Designing a minibinder against a helix-turn-helix regulator

The target is a helix-turn-helix transcriptional regulator from a Chloroflexota bacterium, or possibly one domain of that protein.

Target sequence: MYSSPLTSPPSLREFRAHFQALASLTRLRILQHLAGVPQTTVQDLADALDVSQPRLSWHLRMLRRGHLVNSRRSGRAVYCSLNREAIHAYQRELSSLMAPRPKVRAPNERSEVYLR

Starting minibinder, 92 residues: EEEEEEELEPDDRDLLEALRRYPPDGGRDLRRAFIRLLRDEEFDDFPMENEVIDEESLDAMERSIRRFFERNGLPEDQFRTIVRFFRDMFSQ

Structure prediction before any mutation:
């Protein structure tokens, strides 16, 4: 399976998944924990947050679908980490999505306002 | 044939393993239905909030799973097992 950063601006559906993943105190605590280390095991994360393993797996699924975390197996352990590149891309693209549209007032050139 | 590859993302593999331990044992047919559910695009639209989910959210999840089962002609006993699995998971 190929895991890569965003290759194009997120769709509105992808933005929704990203923000749905963020809309949970438990998932915010997961992200806060991951921000302090380069990676951790799923077992250590479950222990640190006092969350059952099945519930943690569901949270990690939501975070993965929102492009907020990466996971990989190594031996008997699963490691997870922040997807920092994607997180930064979502921050840039969200700002771009809500940026004011170019105003044609001052110039009299053929500045066509590009819409999505 | 995706069910036969067994190559799941680590989080989904862990969920499947939790289902394998969840009675009653539904065997390979239950596991296949579960894998197909986890890959269903409409399934990930139901609301999820916190580790404690209210009854309205659980009902919405159940309706989403029922639509998936109806679309795919899957057995009622598998539907009931998967719904109970999720309700128990989110009630802990």
């Amino acid at each position: 399976m190929y895991s890569s950063p965003l290759t194009s601006p997120p769709s509105l559906r992808e933005f929704r998944a990203h923000f749905q993943a963020l809309a949970s105190l438990t998932r915010l605590r997961i992200l806060q924990h991951l921000a302090g280390v380069p990676q951790t095991t799923v077992q250590d994360l479950a222990d640190a947050l006092d969350v059952s393993q099945p519930r943690l797996s569901w949270h990690l699924r939501m975070l993965r679908r929102g492009h907020l975390v990466n996971s990989r197996r190594s031996g008997r352990a699963v490691y997870c980490s922040l997807n920092r590149e994607a997180i930064h891309a979502y921050q840039r693209e969200l700002s771009s999505l809500m940026a004011p549209r170019p105003k044609v007032r001052a110039p009299n050139e053929r500045s066509e306002v590009y819409l999505r | 044939e995706e069910e036969e590859e067994e190559e799941l993302e680590p989080d989904d593999r862990d969920l499947l393993e939790a289902l394998r331990r969840y009675p009653p044992d539904g065997g390979r047919d239950l596991r296949r239905a579960f894998i197909r559910l986890l890959r269903d695009e409409e399934f990930d639209d139901f609301p999820m909030e916190n580790e404690v989910i209210d009854e309205e959210s659980l009902d919405a999840m159940e309706r989403s799973i029922r639509r998936f089962f109806e679309r795919n002609g899957l057995p009622e006993d598998q539907f009931r097992t998967i719904v109970r699995f999720f309700r128990d998971m989110f009630s802990q």

The site on the target is mostly helical. It includes Pro54, Arg55, Ser57, Trp58, Arg61, Arg64 and Arg65, a stretch from Arg13 to Leu25, and Val42, along with the strand residues Ser71 to Arg73 and Val78. All structures and binding outcomes here are computed predictions, not measurements. Edits always refer to the binder, and the starting design is the first running best.

1. Problem: Would p.Asp44Asn + p.Pro47Met hurt how this binder sticks to the target? Solution: No, it is predicted to help. Both edits lie in binder helix 4. Asn44 gives up the aspartate's salt bridge to target Arg65, but still rests against it and hydrogen-bonds to target Arg61. Met47 reaches target Trp58, whereas proline has no lasting contact. A flexible, nonpolar side chain plausibly suits that aromatic ring. The binder also shifts, bringing its Asp14 to target Arg73 and its Met48 to target Ala17 and Gln20. Neither edit can be credited alone, and both carry forward in the new running best.

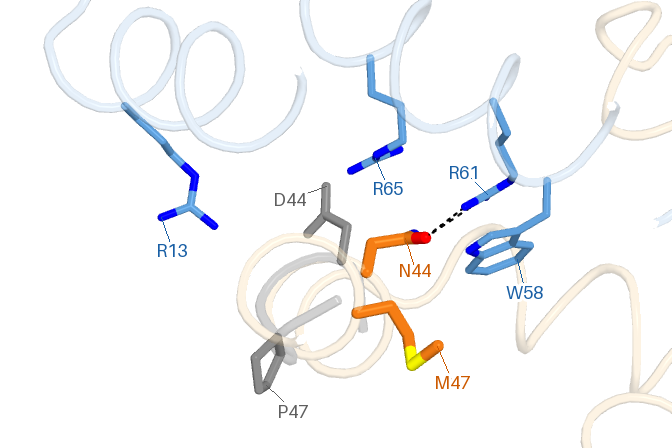
The p.Asp44Asn + p.Pro47Met edits, with old side chains in gray, new ones in orange, and target Arg13, Trp58, Arg61 and Arg65 in blue. The close-ups each come from a single predicted structure, whose polar contacts are dashed; the description keeps to bonds found in a majority of the models.

2. Problem: Suppose someone swaps in p.Leu38Tyr + p.Phe43Thr. Would that be an upgrade for binding? Solution: No, a large predicted downgrade. In the running best, Leu38 in helix 3 lies against target Arg61, and Phe43 in helix 4 against target Trp58. The variant has no reliable modelled placement, so its contacts are unknown. Tyrosine may crowd the interface, or threonine may be too small and polar to replace a ring.

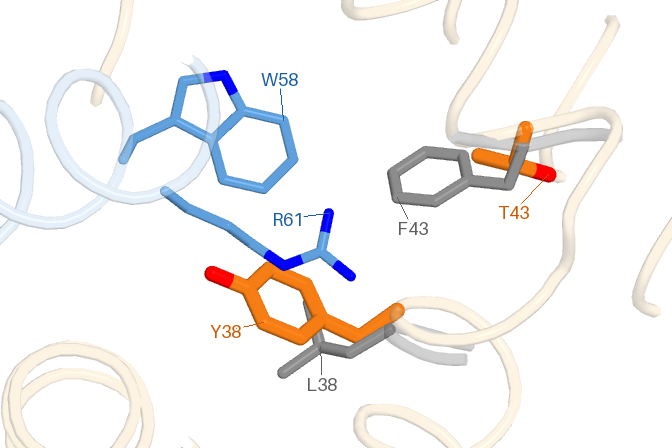
The p.Leu38Tyr + p.Phe43Thr edits, with target Trp58 and Arg61.

3. Problem: Does p.Asp12Tyr + p.Arg39His + p.Glu41Met + p.Phe90Tyr lose or gain affinity relative to the running best? Solution: It is predicted to lose a great deal. Binder position 12 loses its salt bridges to target Arg61 and Arg64, and position 41 its bridge to target Arg13. His39 only grazes target Arg61, while Tyr90 trades packing against target Trp58 for a hydrogen bond. Removing acids that face an arginine-rich surface is a likely cost.

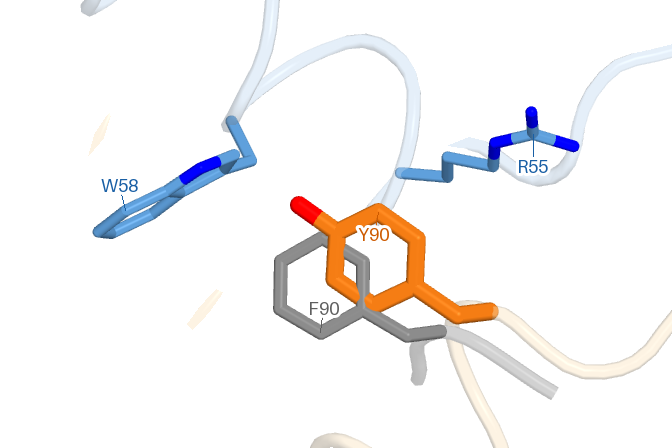
The p.Phe90Tyr edit, with target Arg55 and Trp58.

4. Problem: Would p.Leu38Ile + p.Arg39Gln + p.Met47Ile + p.Glu49Leu hurt binding? Solution: Yes, it is predicted to hurt badly. Binder Ile38 keeps the backbone hydrogen bond to target Arg61 but loses leucine's packing there. Ile47 still meets target Trp58, and Leu49 gains contact with target Gln20. These modest changes do not explain so large a drop, though isoleucine branches near the backbone and may fit these helices less well.

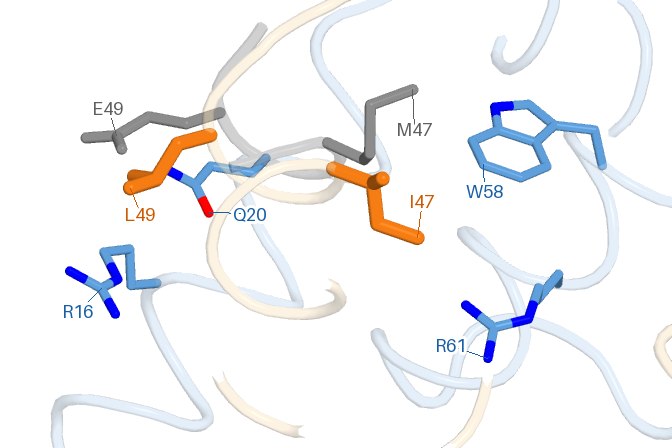
The p.Met47Ile + p.Glu49Leu edits, with target Arg16, Gln20, Trp58 and Arg61.

5. Problem: Suppose the binder takes p.Asn44Gln + p.Met47Tyr + p.Met48Tyr + p.Glu51Gln. Is that an upgrade? Solution: No, a steep downgrade in predicted binding. Binder Tyr47 leaves target Trp58 for target Gln20, Arg27 and Met62, and Tyr48 loses methionine's contact with target Ala21 and Met62. Gln44 drops the hydrogen bond to target Arg61, and Gln51 the salt bridge to target Arg27. Rigid rings may follow this surface less closely than methionines do.

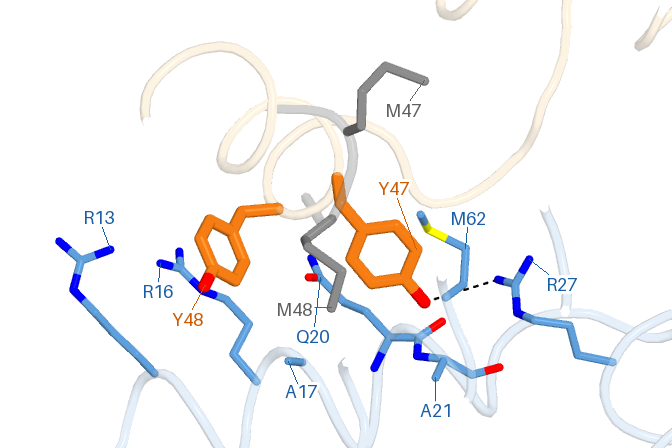
The p.Met47Tyr + p.Met48Tyr edits, with the old binder laid onto the new pose and target Ala17, Gln20, Ala21, Arg27 and Met62 shown.

6. Problem: Could you tell me whether p.Asp11Thr + p.Leu15Trp + p.Phe86Tyr + p.Phe90Ser loses or gains affinity? Solution: It is expected to lose heavily. In the running best, Asp11 pairs with target Arg64, while Leu15 in helix 2 and Phe86 and Phe90 in helix 6 gather around target Trp58. The variant cannot be placed with confidence. Changing size and polarity around that ring while removing an acid may disrupt the heart of the interface.

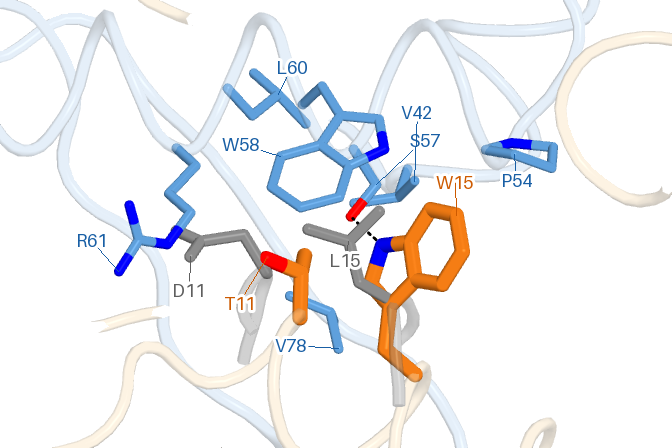
The p.Asp11Thr + p.Leu15Trp edits, with target Pro54, Ser57, Trp58, Leu60 and Arg61.

7. Problem: Would p.Asn44Ala + p.Phe90Leu hurt the binder's hold? Solution: Yes, it is predicted to hurt. Binder Ala44 has no amide to hydrogen-bond with target Arg61 and scarcely reaches target Arg65. Leu90 stays against target Trp58, but its backbone no longer bonds to target Arg55. Either smaller side chain could account for the loss.

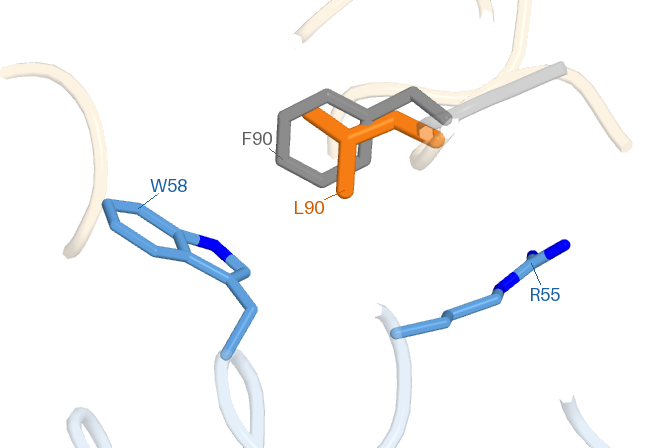
The p.Phe90Leu edit, with target Arg55 and Trp58.

8. Problem: Suppose someone introduces p.Asp11Leu + p.Asp12Glu + p.Phe90Arg + p.Gln92Leu. Would that be an upgrade? Solution: No, modelled binding is far weaker. Binder Leu11 fits against the target but cannot form a salt bridge with its Arg64. Glu12 keeps its charge yet loses aspartate's bridges, suggesting that geometry matters too. Arg90 leaves target Trp58 and puts a positive charge near target Arg55. Leu92's packing against target Val51 and Ser52 evidently does not compensate.

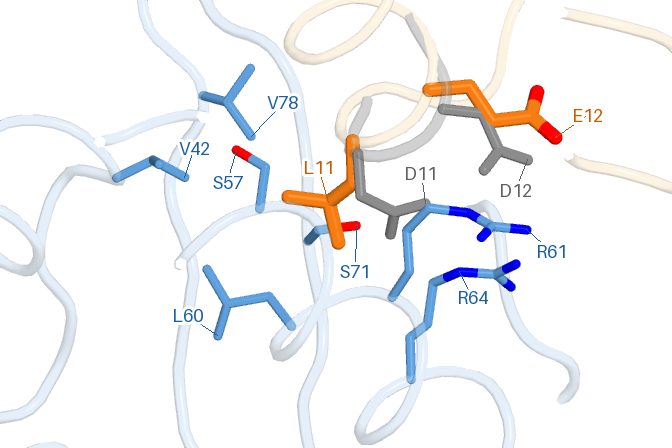
The p.Asp11Leu + p.Asp12Glu edits, with target Ser57, Leu60, Arg61, Arg64 and Ser71.

9. Problem: Does p.Leu15Phe + p.Asn44Gln lose or gain affinity? Solution: It loses much of its predicted affinity. Binder Phe15 touches target Ser57 and Trp58 as leucine does, while Gln44 hydrogen-bonds to target Arg65 instead of Arg61. Elsewhere, binder Pro10 parts from target Arg72, and binder Asp12 loses its bridge to target Arg64. The larger side chains may nudge their neighbours out of position.

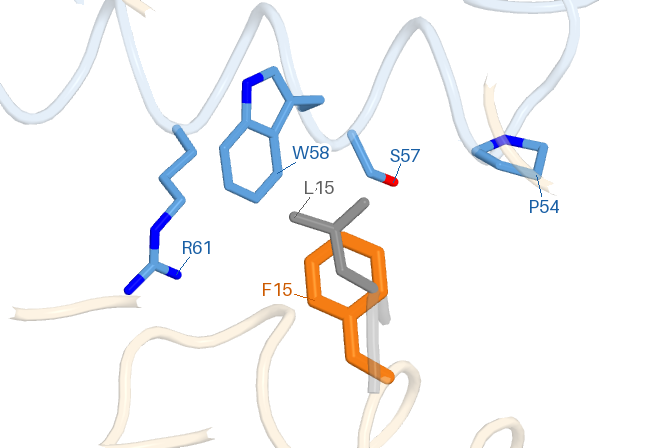
The p.Leu15Phe edit, with target Pro54, Ser57, Trp58 and Arg61.

10. Problem: Would p.Asp14Ile + p.Ala18Leu + p.Met47Leu + p.Ser91Lys hurt binding? Solution: Yes, the predicted harm is large. Binder Ile14 exchanges a salt bridge with target Arg73 for packing against target Val42, Ser57 and Val78. Leu18 stays on target Pro54, Leu47 meets target Trp58 and Met62, and Lys91, like serine, makes no lasting contact. The contacts single out no clear cause.

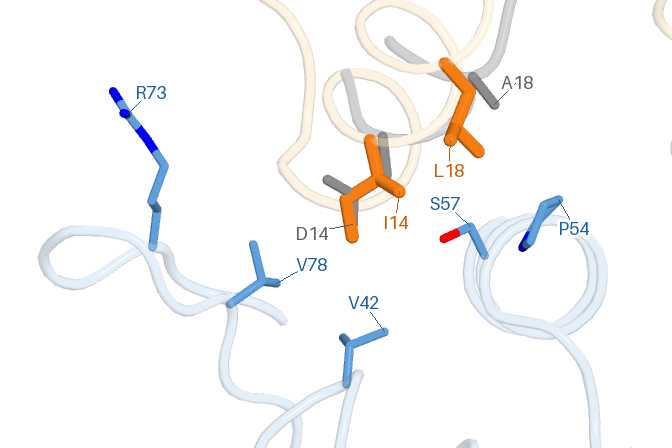
The p.Asp14Ile + p.Ala18Leu edits, with target Val42, Pro54, Ser57, Arg73 and Val78.

11. Problem: Suppose someone swaps in p.Glu9Arg + p.Arg39Met. Is that an upgrade? Solution: No, the prediction is more of a wash, and the running best stays. Binder Arg9, in a loop, lies against target Arg64 as glutamate does, despite the like charges. Position 39 has no steady contact before or after. Both positions appear fairly tolerant, although opposing effects could cancel.

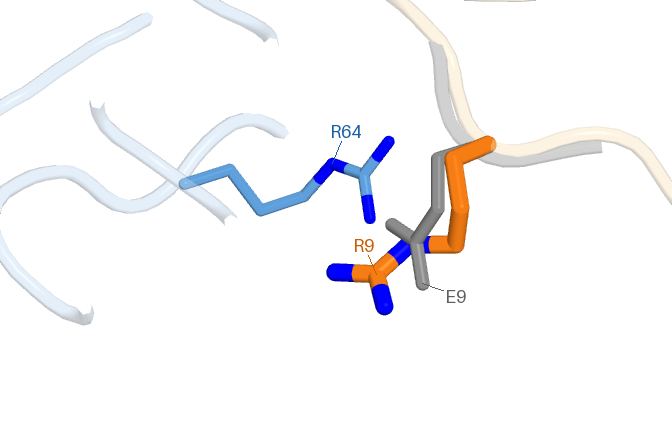
The p.Glu9Arg edit, with target Arg64.

12. Problem: Could you tell me whether p.Asp12Lys + p.Arg13Lys + p.Ala18Gly + p.Glu49Lys loses or gains affinity? Solution: Its computed affinity falls sharply. Binder Lys12 forfeits the salt bridges to target Arg61 and Arg64, Lys13 only brushes target Arg73, and Gly18 loses target Pro54. Lys49 remains at the fringe. Turning acids into bases probably suits this positive surface poorly, and glycine may also loosen helix 2.

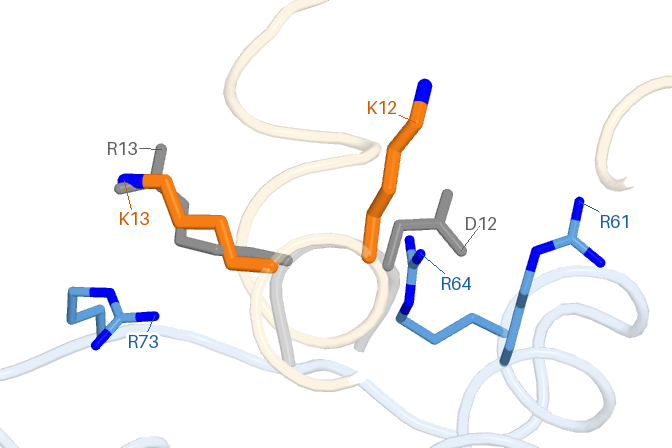
The p.Asp12Lys + p.Arg13Lys edits, with target Arg61, Arg64 and Arg73.

13. Problem: Would p.Glu9Asp + p.Arg39Lys + p.Asn44Ser + p.Phe86Leu hurt how the binder sticks? Solution: Yes, it is expected to hurt greatly. Binder Asp9 gains a salt bridge to target Arg64, and Lys39 skims target Arg61. However, Ser44 loses the hydrogen bond to target Arg61, and Leu86 hardly reaches target Trp58. The smaller side chains at 44 and 86 may cost more than the new bridge supplies.

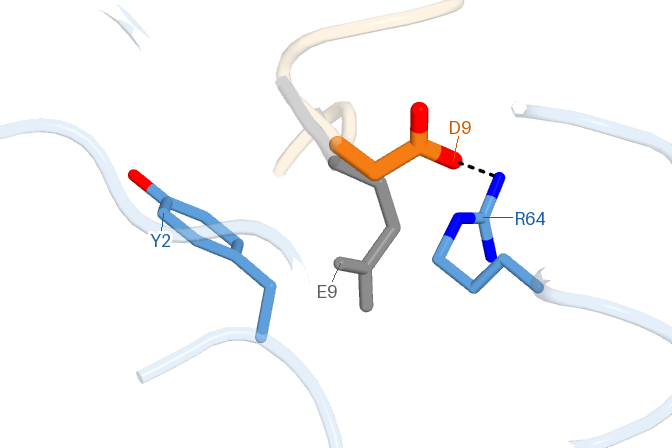
The p.Glu9Asp edit, with target Tyr2 and Arg64.

14. Problem: Suppose the binder takes p.Glu9Gly + p.Asp11Glu + p.Asp14Leu + p.Glu49Gln. Would that be an upgrade? Solution: No, predicted binding is about the same, and the variant is not kept. Binder Glu11 retains the salt bridge to target Arg64 and adds a hydrogen bond to target Ser71. Leu14 trades the bridge to target Arg73 for nonpolar contact with target Val42 and Val78. Gly9 largely lets go of target Arg64, and Gln49 stays peripheral. Gains and losses may balance.

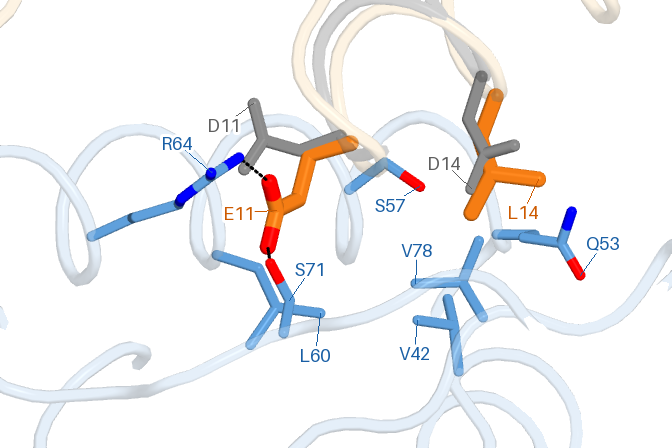
The p.Asp11Glu + p.Asp14Leu edits, with target Val42, Leu60, Arg64, Ser71 and Val78.

15. Problem: Does p.Glu9Met + p.Asp11Glu + p.Asp14Leu + p.Phe68Ala lose or gain affinity relative to the running best? Solution: It gains predicted affinity. Binder Glu11 again links target Arg64 and Ser71, and Leu14 again covers target Val42 and Val78. Unlike glycine in variant 14, Met9 stays against target Arg64, which may let those changes pay off. Yet this variant also keeps binder Glu49 and trims position 68, in helix 5 and without steady target contact, so the cause is not isolated. All four edits carry forward in the new running best.

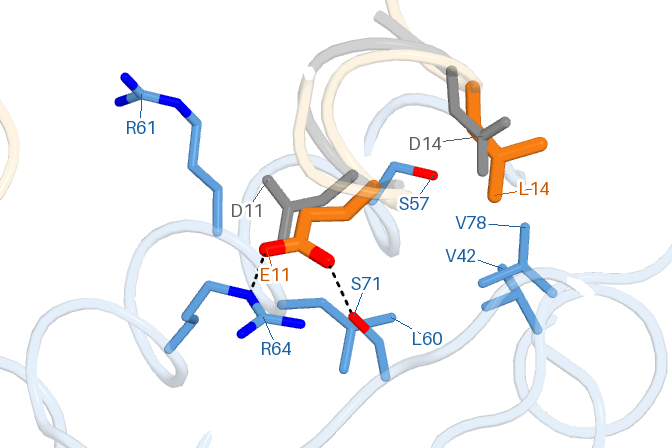
The p.Asp11Glu + p.Asp14Leu edits, with target Val42, Ser57, Arg61, Arg64, Ser71 and Val78.

16. Problem: Would p.Pro10Tyr + p.Met89Tyr hurt binding? Solution: Yes, it is predicted to hurt severely. Binder Tyr10 keeps target Val78 but loses proline's fit against target Ser71 and Arg72. Tyr89 hydrogen-bonds to the backbone of target Pro54 but leaves target Arg55. Binder Leu14 also comes off the target valines, suggesting that the added bulk displaces helix 2.

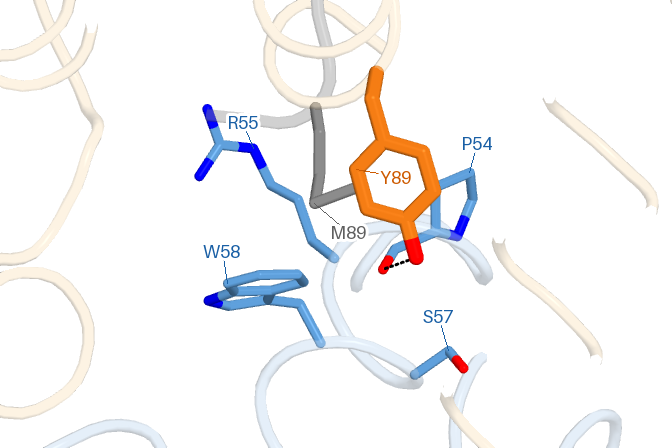
The p.Met89Tyr edit, with target Pro54, Arg55, Ser57 and Trp58.

17. Problem: Suppose someone introduces p.Pro10Lys + p.Glu11Met. Is that an upgrade? Solution: No, a predicted downgrade. Binder Lys10 makes none of proline's contacts with the target strands. Met11 loses the salt bridge to target Arg64 and the hydrogen bond to target Ser71, and binder Met9 also slips off that arginine. This end of helix 2 seems to need a compact residue followed by an acid.

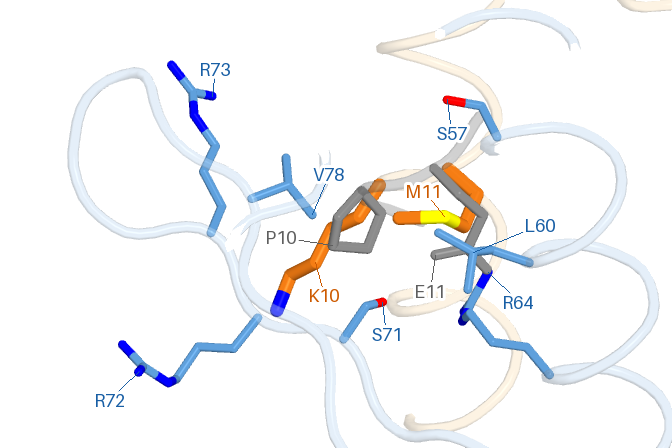
The p.Pro10Lys + p.Glu11Met edits, with target Arg64, Ser71, Arg72, Arg73 and Val78.

18. Problem: Could you tell me whether p.Leu14Phe + p.Leu38Val + p.Asp45Ile + p.Glu51Arg loses or gains affinity? Solution: It is predicted to lose a great deal. Binder Phe14 moves from the target valines to target Gln53, Pro54 and Ser57. Val38 keeps its backbone bond to target Arg61 but not the packing. Ile45 loses the salt bridge to target Arg13, and Arg51 leaves target Ser24. Poorer fit and lost negative charge may both contribute.

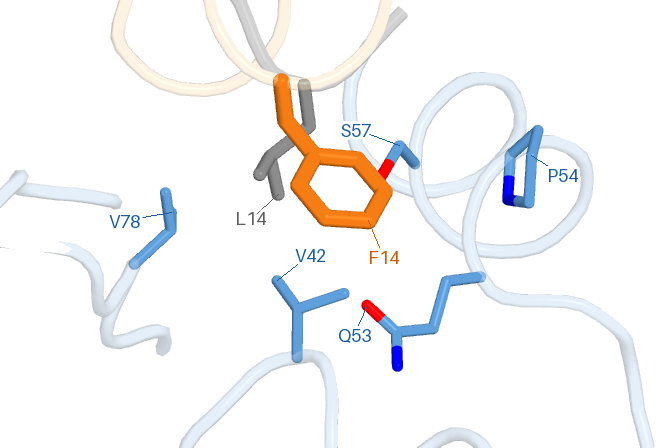
The p.Leu14Phe edit, with target Val42, Gln53, Pro54, Ser57 and Val78.

The overall best is variant 15, which differs from the start by p.Glu9Met + p.Asp11Glu + p.Asp14Leu + p.Asp44Asn + p.Pro47Met + p.Phe68Ala. It is predicted to bind far better than the starting design, with a confidently modelled interface.

Final sequence: EEEEEEELMPEDRLLLEALRRYPPDGGRDLRRAFIRLLRDEEFNDFMMENEVIDEESLDAMERSIRRAFERNGLPEDQFRTIVRFFRDMFSQ

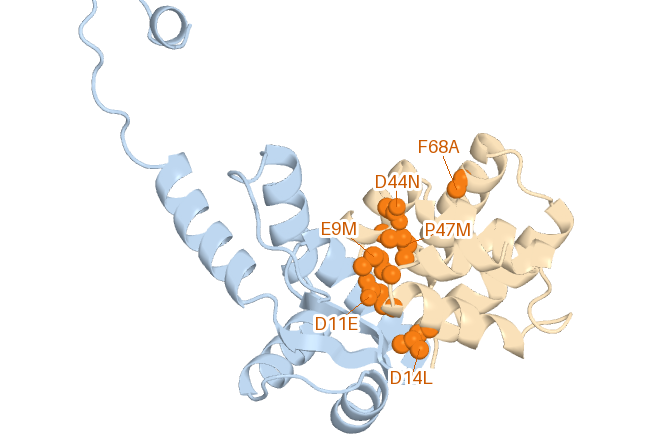
The whole final complex, with the target in pale blue, the binder in pale orange, and side chains that differ from the start as orange spheres.

The predictions favor a binder that surrounds target Trp58 with nonpolar side chains: leucine at 15 and 38, phenylalanine at 43, 86 and 90, and methionine at 47 and 89. Around that core, they favor binder acids at 11, 12, 41 and 45, facing target Arg64, Arg61, Arg65 and Arg13 respectively. The binder's Asn44 offers an amide to target Arg61, its compact Pro10 fits the target strands, its Leu14 covers target Val42 and Val78, and its flexible Met48 lies across target Ala17, Gln20 and Ala21.

The predictions disfavor adding aromatic bulk at binder positions 10, 14, 15, 38, 47, 48 or 89, shrinking the interface phenylalanines, replacing Asn44, or making the paired acids at 11, 12, 41 and 45 neutral or positive. Every variant combines edits, so these preferences are inferred from patterns across variants and remain uncertain for any single position.